Side-chain substitutions at the interface of a nanobody with a DUF4375 protein

The target was a DUF4375 domain-containing protein from Lactobacillales. The site lay along its N-terminal strand and extended to a neighboring helix end and loop, with several charged side chains nearby.

Target sequence: MEELTGYNLPDGDYWVKKVQQDENGTLIVLESKKFLVTILFGGFVYALLCSDESGLQKRNHQWLDKFAGVSLIDEAFFKLSNSEFIDFIKDQTFGFYEDFDFKHFVAWTEDNIIEVIAHYEPEIEIQEKKLK

Starting nanobody sequence: DVQLQASGGGSVQAGGSLRLSCVASQNILSFKYMGWYRQVPGSQRERVALIAKDLIVRAGSVEGRFTISRDNAKNSIYLQMNNLKPEDSAVYYCRAETDDIYWGQGTQVTVSS

Structure prediction before any mutation:
């Protein structure tokens, strides 16, 4: 049984406006016509992967089949409790983090896929843009 | 056609538990997925959880507190709601999908602080 956690972002065609890592943490900003979504990992992250969508075609095809029943592009931001990326990161530490509850966070947009491994929830802020 | 009957709502204090049930009028294995949505007045329905053959999807706001399950013999799905919070108060709707979308009538959940 596969499990996916969604964050019920407002409907929209999102793109990645910003990815930034600094002393305040790891920041992902998604933007649509109507909304700005700020995702902040304020603590330590075990991995950050920024990829063009076309660079992950095999994995993406496998995931579209595995998660048939949701539209990953419409989900836009979601979390997996287990994945090959979690396993890879844990393997790099010789089992030191074997019992840690790592989560695989994914921002999935048309052109870019941003991925974070962490063991805590990010802060998510959704702002509706004002009509002009 | 497909009929969905939701039940199990009610009033509880914060920290309490409730279990919602939804019975379908036909074999639930024929659905692409079933699930629970909730709505507060003046807002859109939001997905709480859904279950497909090999996939569960849930909202992050209910992770670790709500569990979706199904019983194929009873043509039913369930939502076990633990550690309820006032922000969980809503009308909960059962949904099923084939090529068409079917909704139950809803069951009220009210969580008092």
């Amino acid at each position: 049984m596969e499990e996916l956690t969604g964050y019920n972002l407002p409907d929209g065609d999102y793109w990645v406006k910003k990815v930034q890592q600094d002393e305040n943490g790891t920041l992902i900003v998604l933007e649509s016509k109507k909304f700005l979504v700020t995702i902040l990992f304020g603590g330590f992250v075990y991995a950050l992967l920024c990829s063009d969508e076309s660079g992950l075609q095999k994995r993406n095809h496998q995931w579209l089949d595995k998660f048939a029943g949701v539209s990953l592009i419409d989900e836009a931001f979601f979390k997996l409790s287990n994945s090959e990326f979690i396993d890879f990161i844990k393997d790099q530490t010789f089992g030191f983090y074997e019992d840690f509850d790592f989560k695989h966070f994914v921002a999935w947009t048309e052109d870019n896929i941003i991925e974070v491994i962490a063991h805590y929830e990010p802060e998510i802020e959704i702002q509706e843009k004002k009509l002009k | 056609d497909v009929q969905l009957q939701a039940s199990g709502g009610g009033s509880v204090q914060a920290g309490g538990s409730l279990r919602l049930s939804c019975v379908a009028s036909q074999n639930i294995l024929s659905f692409k997925y079933m699930g629970w949505y909730r709505q507060v007045p003046g807002s859109q329905r939001e997905r709480v959880a859904l279950i497909a053959k090999d996939l569960i999807v849930r909202a992050g706001s209910v992770e670790g507190r709500f569990t979706i399950s199904r019983d194929n013999a009873k043509n039913s799905i369930y939502l076990q709601m633990n550690n309820l919070k006032p922000e969980d108060s809503a009308v909960y709707y059962c949904r099923a999908e084939t090529d068409d979308i079917y909704w139950g009538q809803g069951t009220q959940v009210t969580v008092s602080s």

All structures and outcomes described here came from computational prediction, and none was measured. Residues are numbered sequentially along each chain, without an antibody numbering scheme.

In the starting model, the second complementarity-determining region (CDR2) of the 113-residue nanobody ran alongside the target strand. Binder residues Asp54, Ile56, Arg58 and Gly60 formed a ladder of backbone hydrogen bonds with target Glu2, Leu4 and Gly6. Between them, Leu55 lay against target Glu2 and Phe67, and Val57 against target Leu4 and Val70. From the binder framework, Arg47 and Glu63 formed salt bridges with target Glu75 and Lys79, respectively. Each variant was made from, and compared with, the best design so far, termed the baseline.

The first variant combined Asp54 to Leu, Ile56 to Met and Ala59 to His, and it ranked far lower than the starting design. Asp54 and Ile56 had both belonged to the ladder, with Ile56 also resting against target Met1, while Ala59 had only grazed target Thr5, Gly6 and Asn8. The variant could not be placed reliably on the target, and the loss could not be assigned to any one substitution.

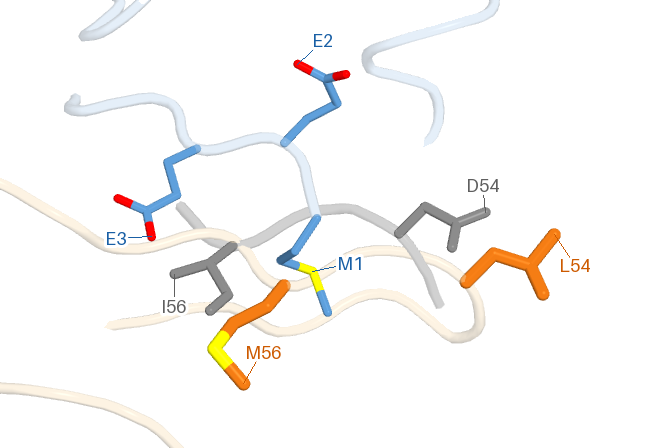
Ile56 to Met and Asp54 to Leu are overlaid on the baseline pose near target Met1, Glu2 and Glu3, with old side chains in gray, new ones in orange and target residues in blue. Each close-up shows one of several predicted models, with close polar atoms joined by dashes; only those that persist from model to model count as bonds in the text.

Substituting Tyr33 to Ser, Ala52 to Val and Ile56 to Ser was predicted to be strongly deleterious. In the baseline, Tyr33 of CDR1 covered target Gly69, and Ala52 lay just within reach of target Met1. No dependable binding mode emerged for the variant. Serine at position 56 would offer Met1 little nonpolar surface and favors a strand less than isoleucine does, although its effect was not isolated.

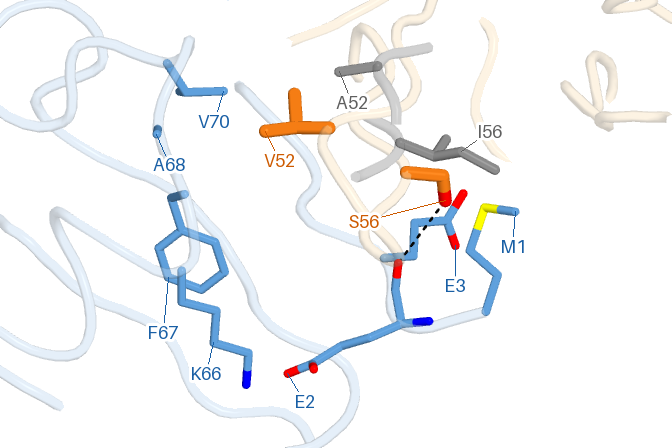
Ile56 to Ser and Ala52 to Val are shown with target Met1, Glu2, Phe67 and Ala68.

With Tyr33 to Ser, Asp54 to Asn and Arg58 to Ile, computed binding went up, and this variant became the baseline. Arg58 had formed a salt bridge with target Glu3, whereas Ile58 lay against Glu3 and Thr5 and kept the backbone bonds to Leu4 and Gly6. Asn54 preserved the backbone bond to target Glu2 while removing a negative charge near an acidic stretch. Ser33 scarcely reached target Gly69, but binder Ala52 now met that residue, and binder Ile51 and Leu55 gained contacts with target Met1 and Val70, respectively. Any of the three substitutions could have contributed.

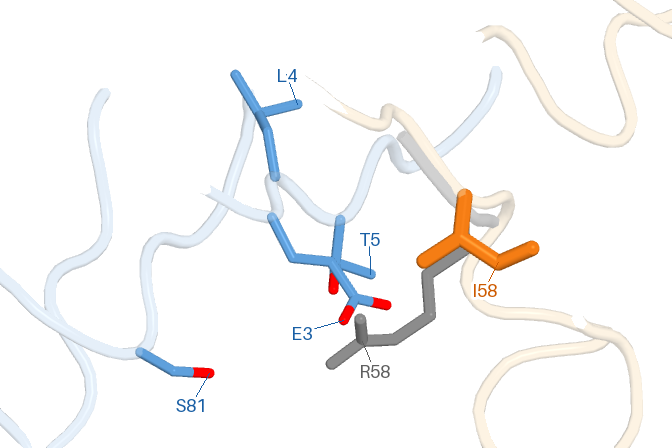
Arg58 to Ile is shown beside target Glu3, Leu4, Thr5 and Ser81.

The pair Lys53 to Leu and Leu55 to Trp was computed to be favorable and was carried forward. Position 53 stayed peripheral, with leucine only brushing target Met1. Trp55 retained contacts with target Glu2, Phe67 and Val70, exchanged Glu3 for Gly69, and donated a hydrogen bond to the backbone of Ala68. The recently gained contacts of binder Ile51 and Ala52 receded, as did that between Val57 and target Val70. Although tryptophan made the more conspicuous change, this comparison could not show which substitution mattered.

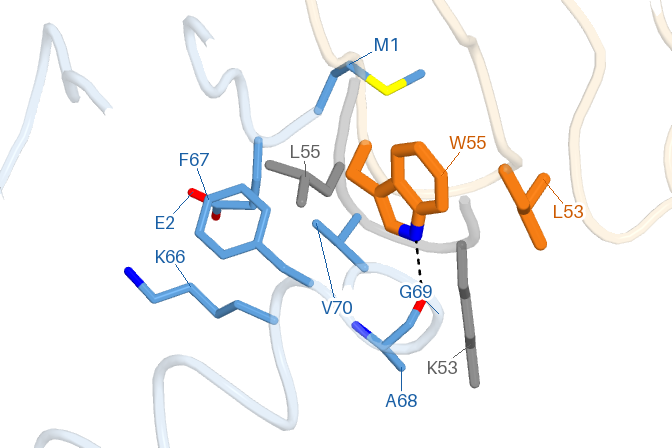
Leu55 to Trp and Lys53 to Leu appear with target Met1, Glu2 and the segment from Lys66 to Val70.

A variant carrying Asn54 to Leu, Trp55 to Arg and Ile56 to Phe ranked far below the baseline. The original residues had paired with the target strand and covered Met1 and the patch around Phe67, but their replacements yielded no trustworthy model of the complex. A charged arginine may have suited that largely nonpolar patch poorly, though either flanking substitution could also have disturbed the pairing.

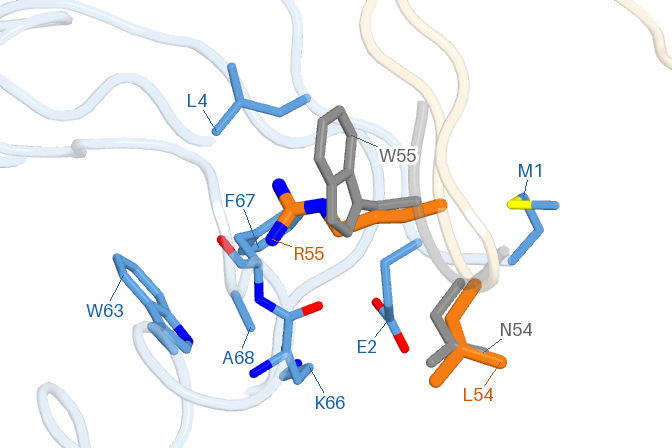
Trp55 to Arg and Asn54 to Leu are superimposed on the baseline pose, near target Glu2, Leu4, Trp63 and Phe67.

Computed binding went down with Leu53 to Val and Asn54 to Asp. Valine made the same marginal contact with target Met1, and aspartate kept the backbone bond to target Glu2, so the contacts did not explain the decline. One possibility was repulsion between the restored carboxylate and target Glu2 and Glu3.

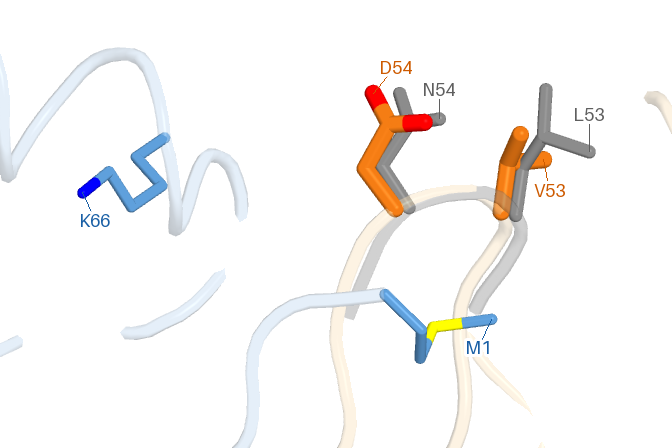
Asn54 to Asp and Leu53 to Val are drawn with target Met1 and Lys66.

Together, Leu53 to Phe, Asn54 to Asp and Ile56 to His were computed to be highly unfavorable. Ile56 had lain against target Met1 and Glu3 while its backbone bonded to Glu2 and Leu4, and the position of the variant was too uncertain for new contacts to be read. The more polar histidine may have been a poor replacement in the middle of the paired strand, but the other substitutions confounded that interpretation.

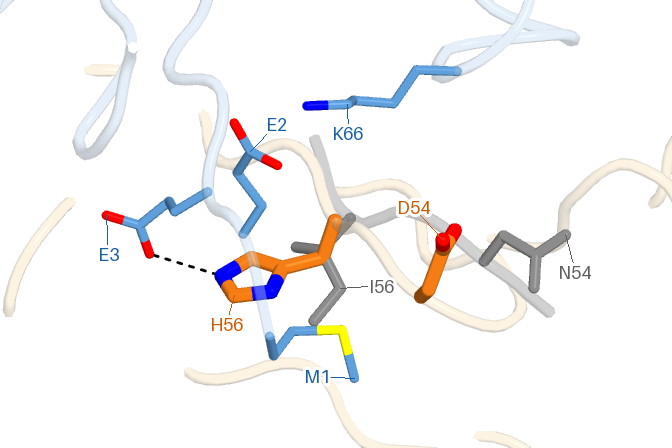
Ile56 to His and Asn54 to Asp are shown near target Met1, Glu2, Glu3 and Lys66.

The combination of Ile56 to Met, Ile58 to Trp and Ala59 to Gln sent computed binding sharply down. Met56 reproduced the contacts of isoleucine, and Gln59 settled against target Asn8. Trp58 kept its backbone bonds but lost the side-chain contacts with target Glu3 and Thr5. The binder also shifted, losing the hydrogen bonds from Arg47 to target Asn8 and from Trp55 to target Ala68. An intact ladder was thus insufficient, perhaps because the longer side chains fitted less well around it.

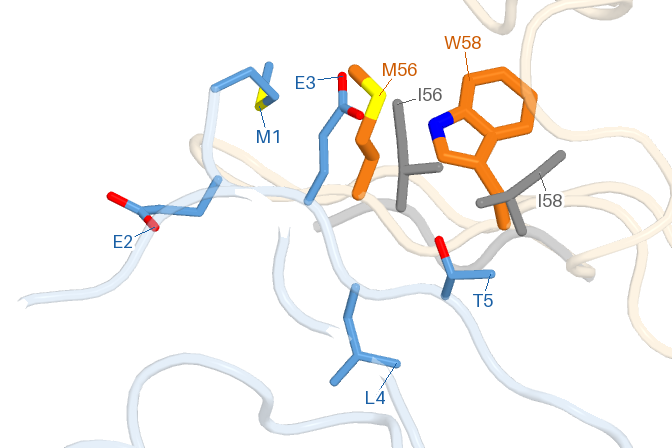
Ile56 to Met and Ile58 to Trp are seen along the target segment from Met1 to Thr5.

The single substitution Trp55 to Leu was predicted to be beneficial and entered the baseline. Leucine gave up the hydrogen bond to target Ala68 but still contacted Glu2, Phe67, Gly69 and Val70. Elsewhere, binder Glu63 gained a hydrogen bond to target Thr5, and Ile58 lost contact with target Glu3. A medium-sized aliphatic side chain apparently served this patch better than an indole. Because position 55 had now reverted, the result also pointed to Lys53 to Leu as the useful member of the earlier pair, although its sparse contacts did not show why.

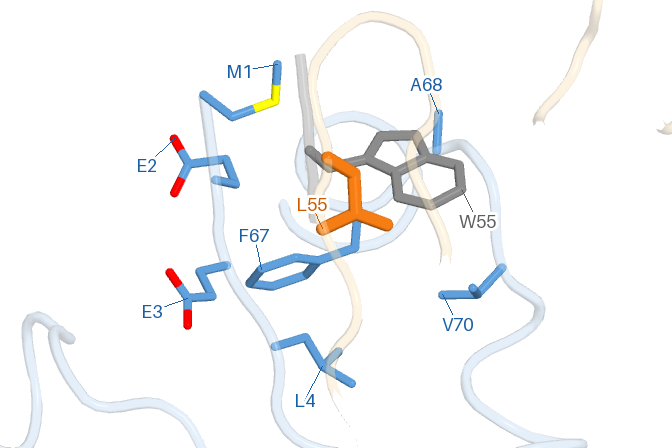
Trp55 to Leu is shown among target Glu2, Leu4, Phe67, Ala68 and Val70.

Ala59 to Thr was predicted to be neutral, and alanine was retained. Threonine replaced glancing contacts with target Thr5, Gly6 and Asn8 by a hydrogen bond to Asn8. Such a bond may do little more than repay the cost of displacing water from its partners.

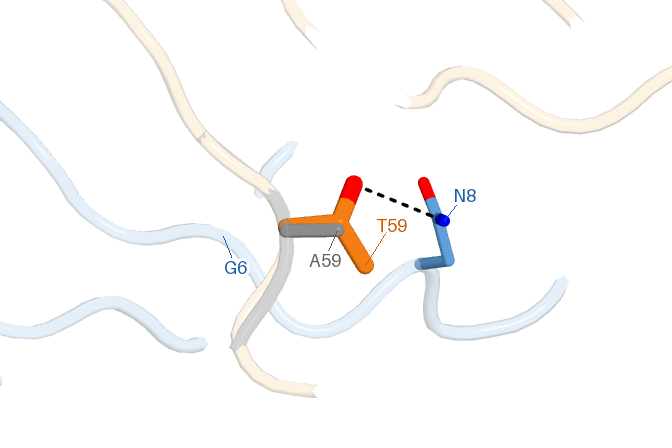
Ala59 to Thr appears beside target Gly6 and Asn8.

On its own, Asn54 to Asp ranked lower than the baseline. The backbone bond to target Glu2 persisted, and binder Ile58 regained contact with target Glu3. Since the two side chains are nearly the same size, the likeliest explanation was the added negative charge near the acidic start of the target strand.

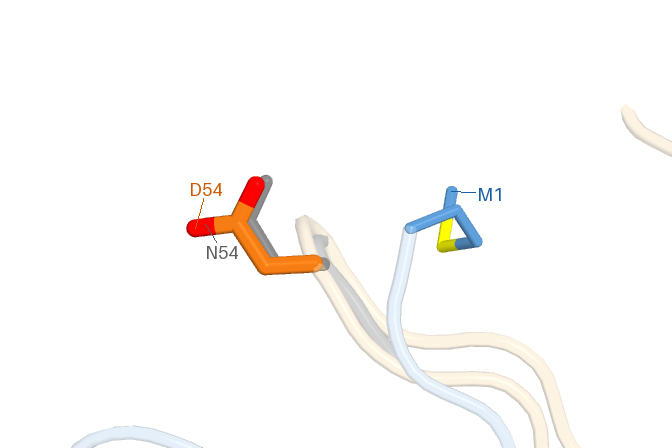
Asn54 to Asp is drawn next to target Met1.

Pairing Ala52 to Leu with Leu55 to Tyr was computed to be strongly unfavorable. Leu52 pressed against target Gly69, which alanine had only skimmed. Tyr55 lost contact with Gly69 but kept Glu2, Phe67 and Val70, and it hydrogen-bonded to the target backbone at Phe67 and Ala68. Meanwhile, the bonds from binder Asn54 to target Glu2 and from binder Glu63 to target Thr5 disappeared. The added bulk may have gained contacts near the target loop at the expense of strand pairing.

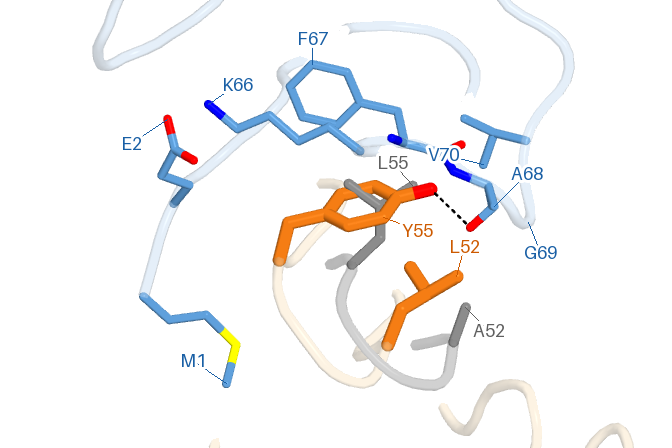
Leu55 to Tyr and Ala52 to Leu are shown with target Glu2, Phe67, Ala68, Gly69 and Val70.

When Leu53 to Lys accompanied Asn54 to Asp, computed binding was essentially unchanged, and the baseline stood. Lys53 remained at the fringe of target Met1, and Asp54 kept the backbone bond to target Glu2. As aspartate alone had been unfavorable, the adjacent lysine appeared to compensate, plausibly by offsetting its charge. The preferred residue at position 53 therefore seemed to depend on its neighbor.

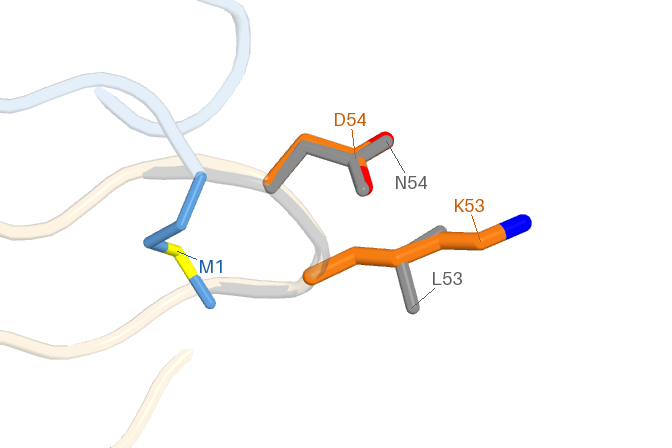
Asn54 to Asp and Leu53 to Lys are seen near target Met1.

Asn54 to Asp combined with Val57 to Asp was predicted to be severely deleterious. Val57 had made a hydrophobic contact with target Leu4, and no reliable arrangement was found for the variant. The decline exceeded that for Asp54 alone, suggesting a further penalty for placing a carboxylate against a nonpolar side chain.

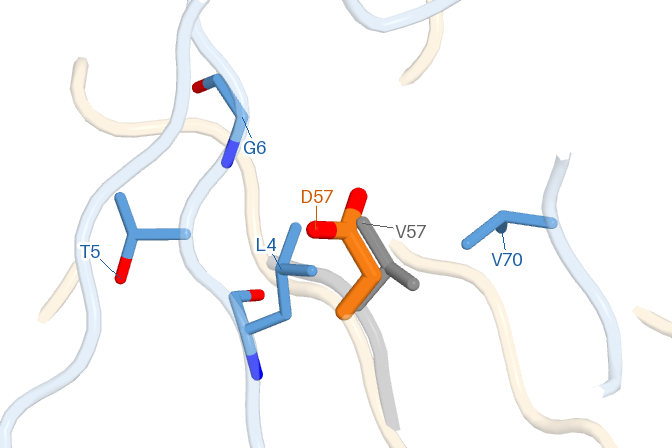
Val57 to Asp is laid onto the baseline pose beside target Leu4, Thr5, Gly6 and Val70.

The variant with Asn54 to Trp ranked far lower. Its backbone bond to target Glu2 remained, and the contacts offered no explanation. Charge could not account for this result, so the position may also have been sensitive to bulk, or asparagine may have supported the local shape of CDR2.

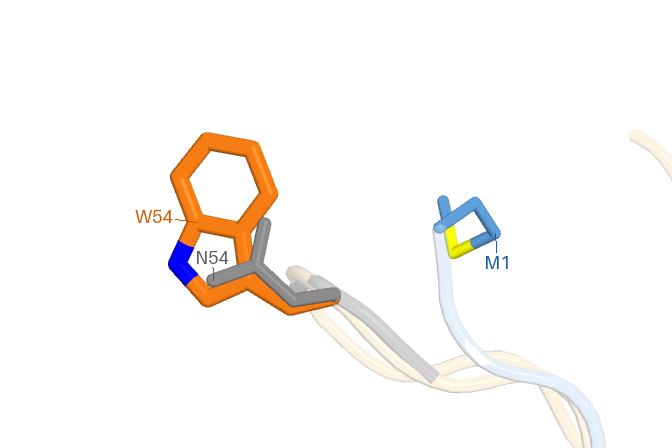
Asn54 to Trp is shown with target Met1.

Ile58 to Arg lowered computed binding. Arginine restored the salt bridge with target Glu3 and kept the backbone bonds, but it gave up the contact with target Thr5. Binder Glu63 also lost its hydrogen bond and close contact with Thr5. The fit around that threonine was apparently worth more than the salt bridge, and the strand-forming tendency of isoleucine may have helped as well.

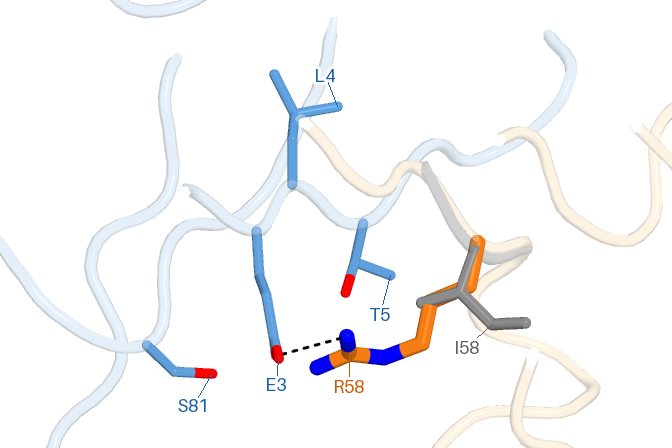
Ile58 to Arg appears alongside target Glu3, Leu4, Thr5 and Ser81.

Introducing Leu55 to Ser, Val57 to Phe and Ala59 to Gly was computed to be unfavorable. Ser55 still met target Phe67 and bonded to the backbone of Lys66, but it lost Glu2, Gly69 and Val70. Phe57 reached beyond target Leu4 to Gly6, Val70 and Glu75, while Gly59 remained marginal. Binder Ser33 and Glu46 also gained contacts with target Gly69 and Asn8, respectively. These additions may have failed to offset the loss of leucine or the flexibility of glycine, but the effects were not separated.

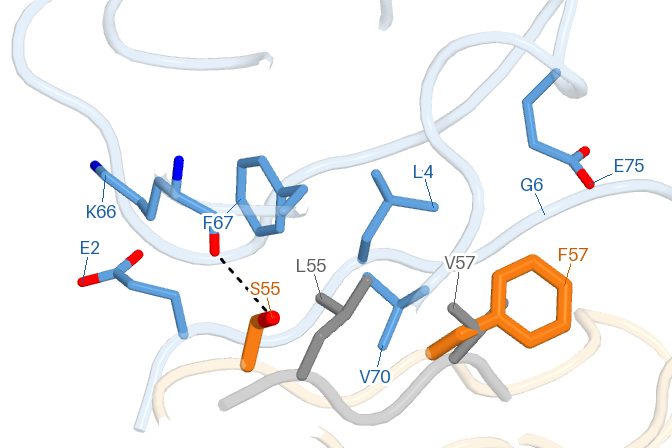
Leu55 to Ser and Val57 to Phe are drawn with target Leu4, Lys66, Phe67, Val70 and Glu75.

The best design overall carried Tyr33 to Ser, Lys53 to Leu, Asp54 to Asn and Arg58 to Ile. It ranked far higher than the starting nanobody, and its interface was predicted with confidence.

Final nanobody sequence: DVQLQASGGGSVQAGGSLRLSCVASQNILSFKSMGWYRQVPGSQRERVALIALNLIVIAGSVEGRFTISRDNAKNSIYLQMNNLKPEDSAVYYCRAETDDIYWGQGTQVTVSS

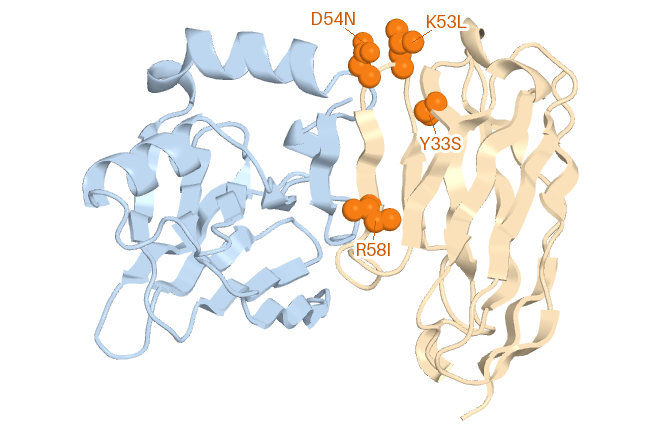
The whole final complex is shown with the target in pale blue, the binder in pale orange and the side chains that differ from the start as orange spheres.

Taken together, the predictions favored a binder whose backbone at positions 54, 56, 58 and 60 paired with target Glu2, Leu4 and Gly6, flanked by salt bridges from framework Arg47 and Glu63. Along this strand they favored moderate aliphatic side chains: Leu55 against target Phe67 and Val70, Ile56 against Met1, Val57 against Leu4 and Ile58 against Thr5. Every variant that replaced Ile56 ranked far lower, although that position was never changed alone. Position 54 did best with small, neutral asparagine next to Leu53, position 59 tolerated alanine or threonine, and the contribution of Ser33 remained unresolved. The predictions disfavored tryptophan or an uncompensated negative charge at position 54, a carboxylate at 57, and larger side chains at 55 or 58, even when these added a hydrogen bond or salt bridge.